Designing a minibinder against a bacterial Gfo/Idh/MocA family protein

The surface to be covered on this bacterial Gfo/Idh/MocA family protein consists of a helix, the strands beside it and nearby loops. The binder has 73 residues and two helices. All structures and outcomes here come from computation, with no experiment behind them.

Target: MEKIKVGIIGTGFIGPTHIEAIRRLGFVEVYALAGSSQDLAEEKAAKLGIQNAYGDYREMLKNKEIQVVHNCTPNHLHFEINRDIILAGKLPLMKD

Starting binder: SRLEELIELLMRLMKRYSRIYDRFDRFPEENGEDEIDEEVREYFQELFYDTVKEMYKVLRELLREMRELERRQ

The two are predicted to dock like this:
Amino acid sequence: MEKIKVGIIGTGFIGPTHIEAIRRLGFVEVYALAGSSQDLAEEKAAKLGIQNAYGDYREMLKNKEIQVVHNCTPNHLHFEINRDIILAGKLPLMKD
Amino acid sequence: SRLEELIELLMRLMKRYSRIYDRFDRFPEENGEDEIDEEVREYFQELFYDTVKEMYKVLRELLREMRELERRQ
Repeated sequence: MEKIKVGIIGTGFIGPTHIEAIRRLGFVEVYALAGSSQDLAEEKAAKLGIQNAYGDYREMLKNKEIQVVHNCTPNHLHFEINRDIILAGKLPLMKD
Repeated sequence: SRLEELIELLMRLMKRYSRIYDRFDRFPEENGEDEIDEEVREYFQELFYDTVKEMYKVLRELLREMRELERRQ
């Protein structure tokens, strides 16, 4: 069975605890991370062992390997970003 | 319908996830601490894992159903 490739938007909540829980499933790959800048996203991705880092989540959404996106941004951004995720043909998972 | 049931279940699971996240994020301040110690971190890690496991089981079925609908068009 093919692994579900996941992208993450936002860097506030996401840390080792969250990433470890996802990776422990065995059928999910934490494939990409998008932050507010390329440098910060690269730094965080390296610490979490994530291969792909984006300074702009809209560029991450162009990656067709990603099927599911965790929206870990502040609540006031949820509607716009979840809409963009859906329009890119992906499923959003979000903190409410 | 099956699709509607899966969406509703996923929404309930996302609410559960959000509640766990809020507890984790607020835990140090609510308990007069600067950071979470190892035992507390492990507790939240298990709660996250349990919820994420259920979410991805439902999500995998949902993705399968959506793919089948696209093939029929």

Each round alters the template, meaning the best design so far. Residues belong to the binder unless marked as the target's.

Round 1. Problem: The starting binder has no reliable placement on the target, so its contacts are unknown. What does M14->A, in the first helix, do? Solution: Predicted binding is reduced, and the template stays. The variant is also unplaced, so no contact explains the loss.

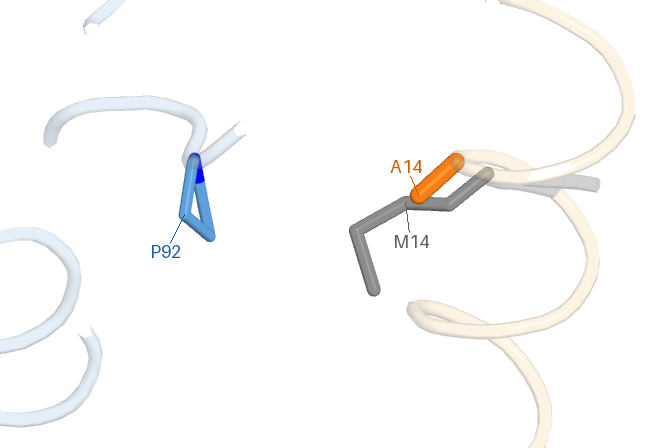
M14->A near target P92 in superimposed designs, with the old side chain gray, the new one orange and target residues blue. Dashes in these pictures mark polar contacts in a single prediction; the description keeps to bonds found in a majority of the models.

Round 2. Problem: Y21->M and F24->A remove two aromatic rings from the first helix, neither with known contacts. Does it matter? Solution: Predicted binding is essentially unchanged, and neither is kept. With the binder still unplaced, this says little about either position.

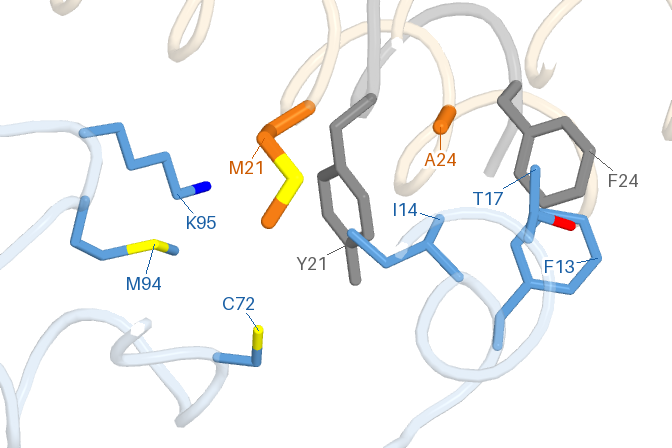
Y21->M and F24->A with target F13, T17, M94 and K95.

Round 3. Problem: Y17, also in the first helix, has no known partner. How does Y17->W fare? Solution: The modelled interaction gets stronger, and this becomes the template. The binder now has a credible placement, with W17 against target H18, M94 and K95 and hydrogen-bonded to that histidine. The broader ring probably supplies enough surface to anchor it.

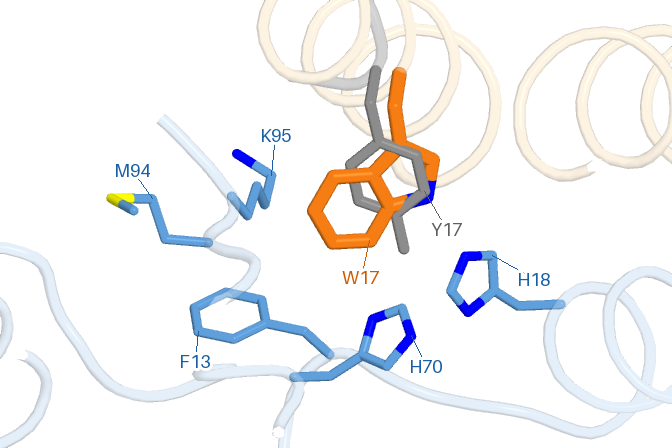
Y17->W with target H18, M94 and K95.

Round 4. Problem: In the second helix, L63 rests on target Q67 and L91. What follows from L63->V? Solution: Predicted binding is greatly reduced, so leucine stays. The binder loses its defined placement, perhaps because valine has less reach and suits a helix less well.

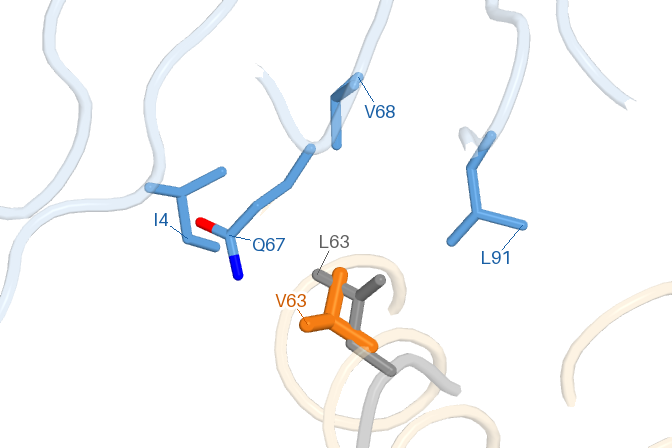
L63->V with target I4, Q67, V68 and L91.

Round 5. Problem: Along the second helix, Q45 touches target T17 and A21, while L59 meets target V68, L91 and L93. What about Q45->I with L59->V? Solution: The pair is expected to help, and both enter the template. I45 adds target E20 and R24, while V59 gives up target V68. The salt bridge to target R24 passes from E46 to E42. Isoleucine plausibly fits the nonpolar parts of the target helix better, though neither replacement is tested alone.

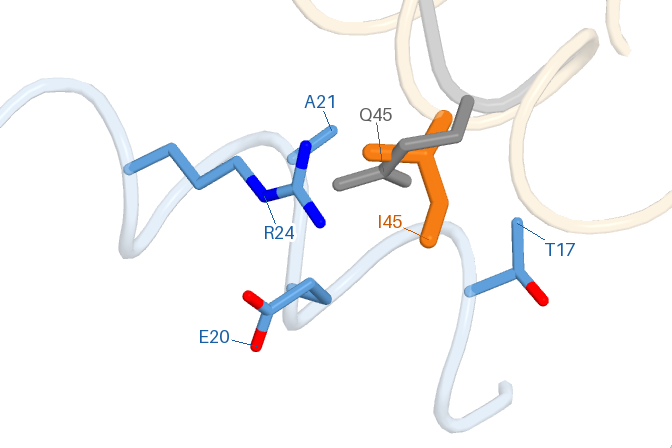
Q45->I with target T17, E20, A21 and R24.

Round 6. Problem: L62 contacts target L91, and L63 now lies against target I4 and Q67. How do L62->M and L63->H perform? Solution: The modelled interaction gets weaker, and both are dropped. M62 keeps its partner, but H63 only grazes target Q67 and V68. With round 4, this suggests that position 63 prefers leucine's shape and nonpolar character, although M62 may share the blame.

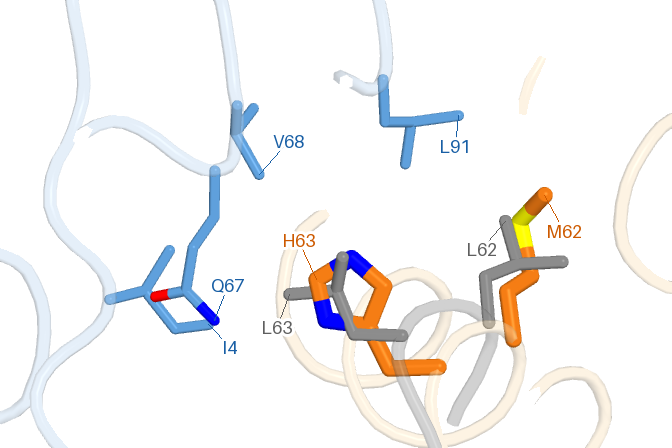
L62->M and L63->H with target I4, Q67, V68 and L91.

Round 7. Problem: M14 now sits on target L93 and M94. What happens with M14->Q? Solution: Predicted binding holds about level, and methionine stays. Q14 still touches target L93 and hydrogen-bonds to the backbone of target M94. Since alanine fared worse earlier, length may matter more here than polarity.

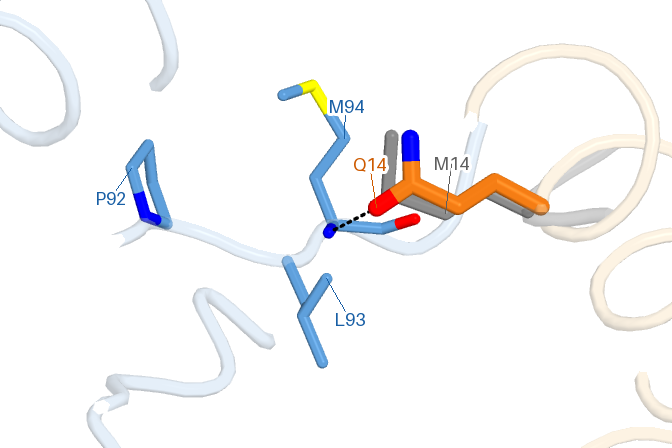
M14->Q with target P92, L93 and M94.

Round 8. Problem: Midway along the second helix, V52 touches target I22 and L25, and K53 touches target L25. What comes of V52->A with K53->L? Solution: Predicted binding is improved, and the template takes both. A52 retains only target L25, while L53 meets target L25 and F27. W17 trades target M94, K95 and its hydrogen bond for target I22, and Y21 and F24 reach target H18. Leucine likely suits this nonpolar patch, and alanine may let the helices settle differently, but their contributions cannot be separated.

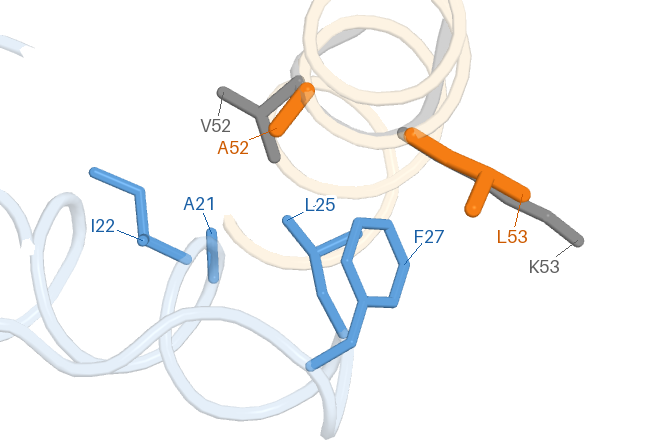
V52->A and K53->L with target A21, I22, L25 and F27.

Round 9. Problem: A52 rests against target L25. What is the effect of A52->P? Solution: It is expected to hurt badly and is discarded. No reliable placement remains. Proline lacks the backbone hydrogen that a helix needs, so it probably distorts this central stretch.

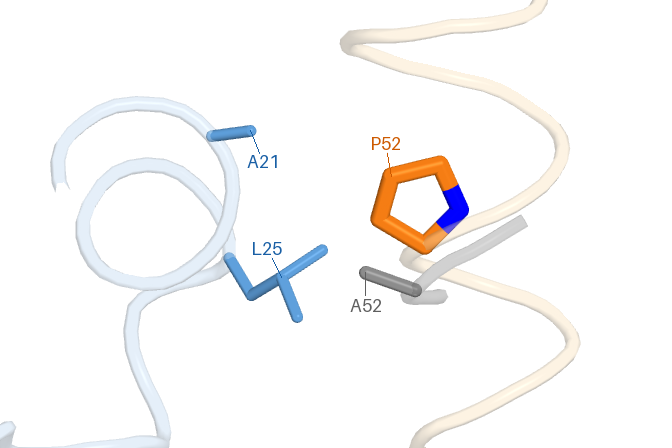
A52->P with target A21 and L25.

Round 10. Problem: I45 spans target T17, E20, A21 and R24, and F48 covers target T17 and H18. Where do I45->Y and F48->Q lead? Solution: The modelled interaction gets much weaker, so the template stands. Both positions lose target T17, and Y45 also loses target R24. The R41 hydrogen bond to target T17 and the E42 salt bridge disappear too. Tyrosine may be too bulky, or glutamine too poor a substitute for a flat ring.

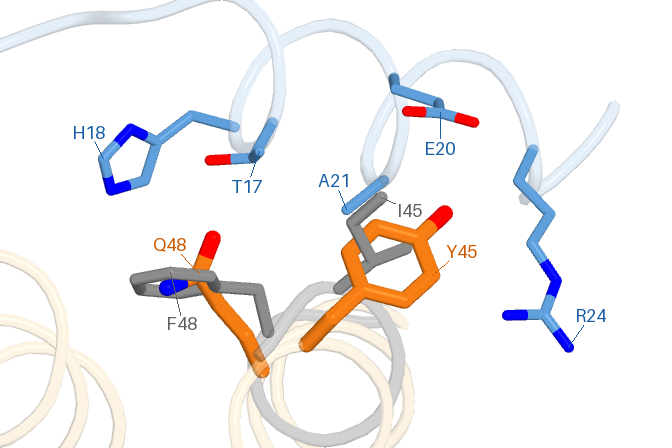
I45->Y and F48->Q with target T17, H18, E20, A21 and R24.

Round 11. Problem: Loop residue E33 has no steady partner. Y56 nestles among target I4, V6, L25, F27, V28, V68 and L93, hydrogen-bonding to target H70. What do E33->M and Y56->K do? Solution: Predicted binding is sharply reduced, and neither is kept. The binder's position becomes uncertain. Putting a charge into a largely nonpolar pocket is the likely cause, though Y56->K is not tested separately.

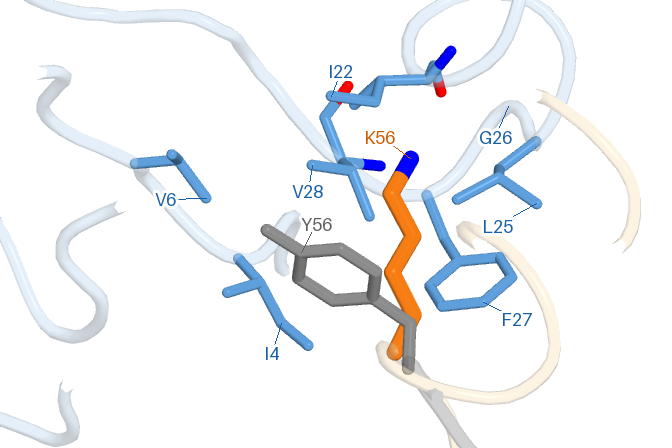
Y56->K with target I4, V6, L25, F27 and V28 in superimposed designs.

Round 12. Problem: In the first helix, S18 touches target D96 and hydrogen-bonds to its backbone. How does S18->T compare? Solution: The modelled interaction is about as strong, and serine stays. T18 keeps the bond and adds contact with target K95, while D22 loses its salt bridge to that lysine. Either hydroxyl seems to serve.

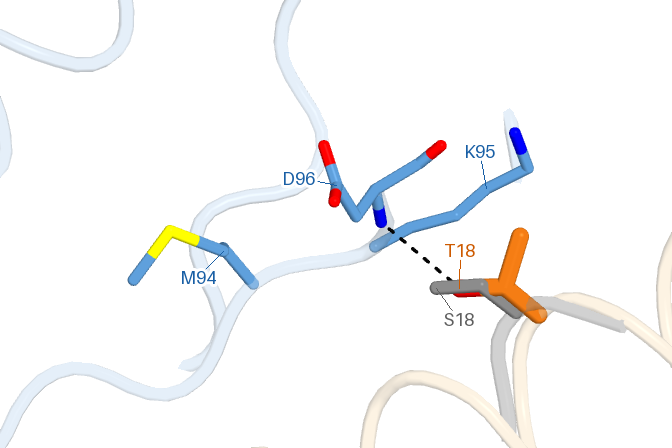
S18->T with target M94, K95 and D96.

Round 13. Problem: L13 has no lasting target contact, and M66, late in the second helix, brushes target G89. What results from L13->Y with M66->K? Solution: Predicted binding hardly moves, and the template is retained. Y13 finds no partner and K66 only skims the same glycine, so both probably lie outside the main interface.

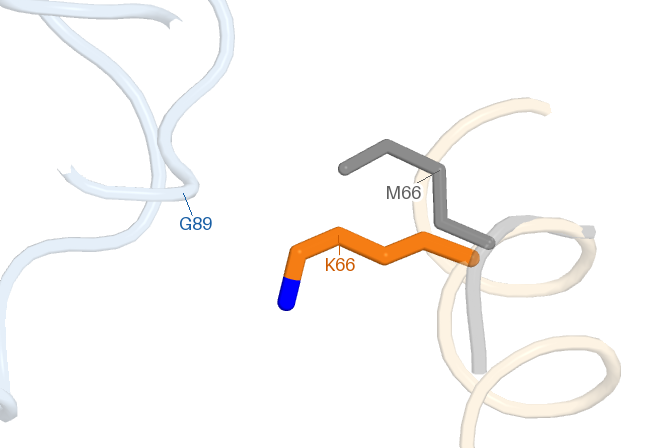
M66->K with target G89.

Round 14. Problem: Y21 lies against target F13, H18 and K95 and hydrogen-bonds to the backbone of target F13. What does Y21->S bring? Solution: The modelled interaction gets stronger, and serine joins the template. S21 gives up those contacts for a hydrogen bond to target H18, while R41 gains a salt bridge to target E20. A small polar group may fit beside the histidine more comfortably than a bulky one.

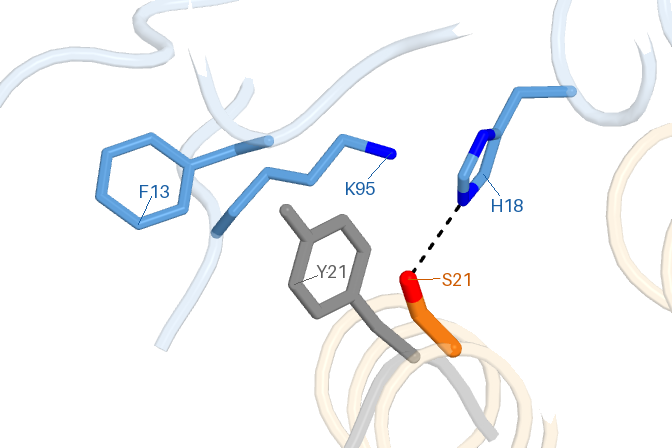
Y21->S with target F13, H18 and K95.

Round 15. Problem: E46 has no steady partner, and M66 lightly touches target G89, K90 and L91. What about E46->D with M66->R? Solution: Predicted binding is about the same, and neither is adopted. D46 grazes target R24, and R66 hydrogen-bonds to the backbone of target G89. An exposed bond may gain little over bonding to water.

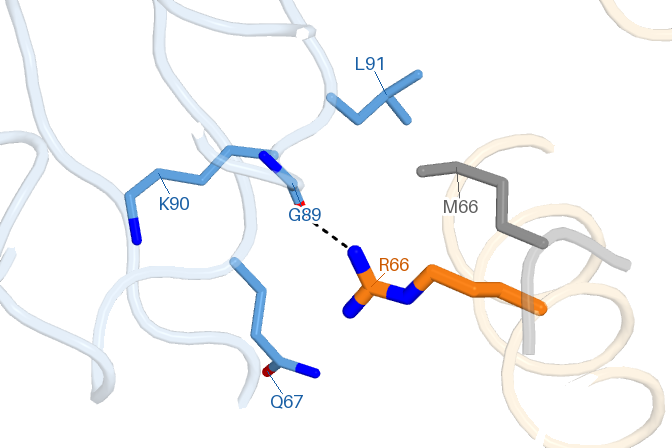
M66->R with target Q67, G89, K90 and L91.

Round 16. Problem: With M66 still skimming that target loop, what does M66->R do alone? Solution: Predicted binding is again unchanged, and methionine remains. The same backbone bond forms, which suggests that round 15 was not hiding two opposing effects.

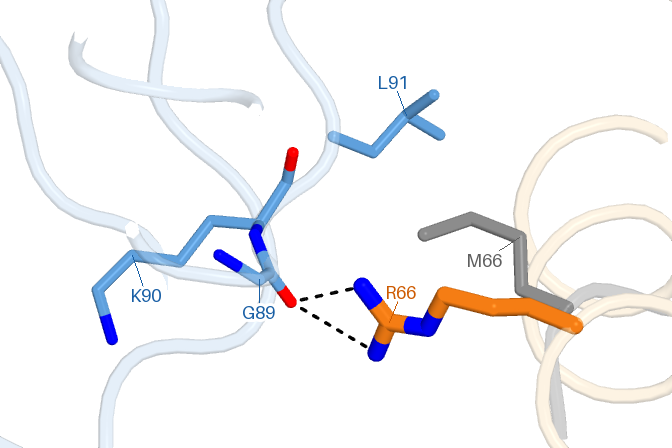
M66->R with target G89, K90 and L91.

Round 17. Problem: R23, in the first helix, makes no steady target contact. How does R23->G turn out? Solution: It is expected to make little difference and is not kept. G23 has no partner either, and the model appears to tolerate glycine's flexibility here.

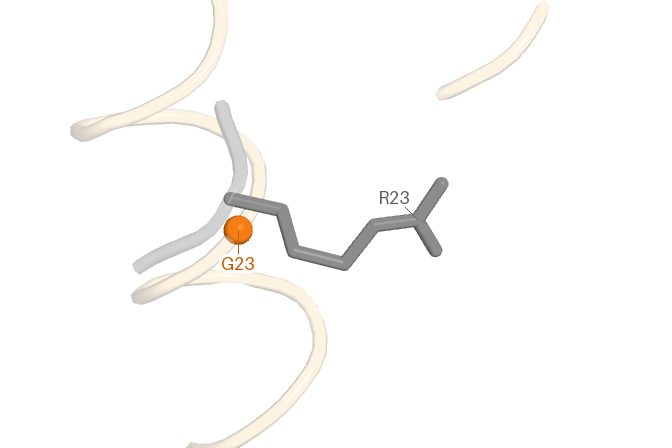
R23->G, with no target residue near enough to draw.

Round 18. Problem: F24 now rests on target T17, while D25 has no regular partner. What follows from F24->M and D25->E? Solution: The modelled interaction stays much the same, as does the template. M24 keeps the contact and E25 makes none. The S18 backbone bond and R41 salt bridge vanish at no evident cost.

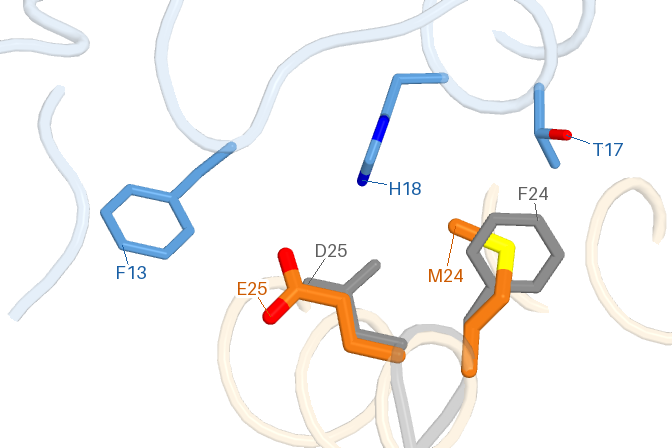
F24->M and D25->E with target F13, T17 and H18.

Round 19. Problem: F24 again starts against target T17. What does F24->M do by itself? Solution: Predicted binding is unchanged, and phenylalanine stays. M24 covers the same threonine, so a ring seems unnecessary. The R41 salt bridge is lost again, making it a doubtful explanation for the gain in round 14.

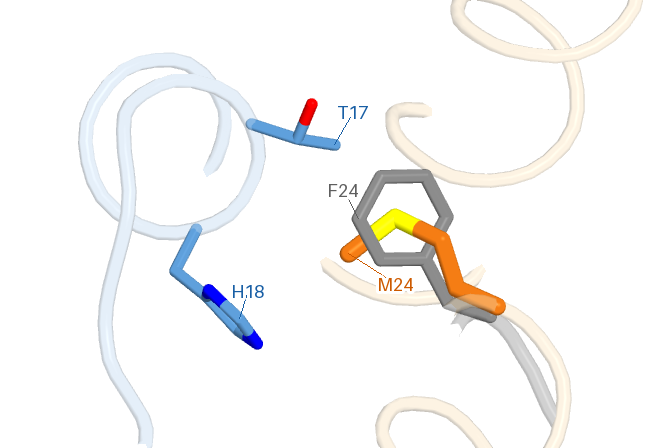
F24->M with target T17 and H18.

The best design is the template from round 14, carrying Y17->W, Y21->S, Q45->I, V52->A, K53->L and L59->V. Its interface is confidently modelled, and its predicted binding is far better than the start's.

Final binder: SRLEELIELLMRLMKRWSRISDRFDRFPEENGEDEIDEEVREYFIELFYDTALEMYKVVRELLREMRELERRQ

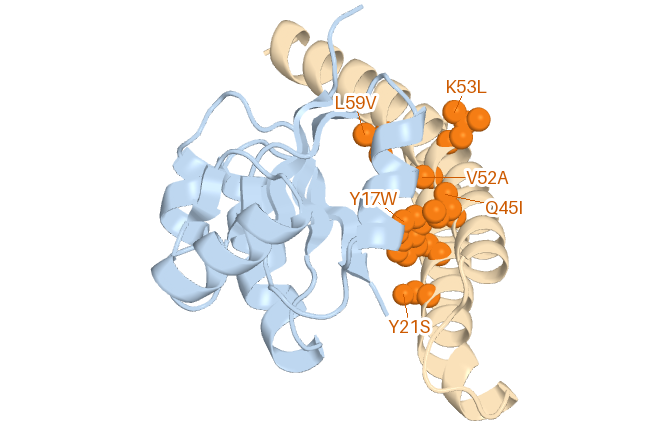
The final complex, with the target pale blue, the binder pale orange and side chains that differ from the start as orange spheres.

The predictions favor a mostly nonpolar interface with a few well-placed polar groups. On the first helix, they favor tryptophan at 17 against target H18 and I22, a small hydrogen-bonding residue at 21, and a long side chain at 14 beside target L93 and M94.

On the second helix, they favor I45 and F48 along the target helix, A52 and L53 at target L25 and F27, Y56 in the pocket by target H70, V59 over target L91 and L93, and leucine at 63. Apart from 63, these preferences rest mainly on paired replacements. Positions 13, 18, 23, 24, 25, 46 and 66 tolerate the alternatives tried.

The predictions argue against proline at 52, alanine at 14 and valine at 63. Less certainly, they disfavor histidine at 63, a charge at 56, and tyrosine at 45 combined with glutamine at 48.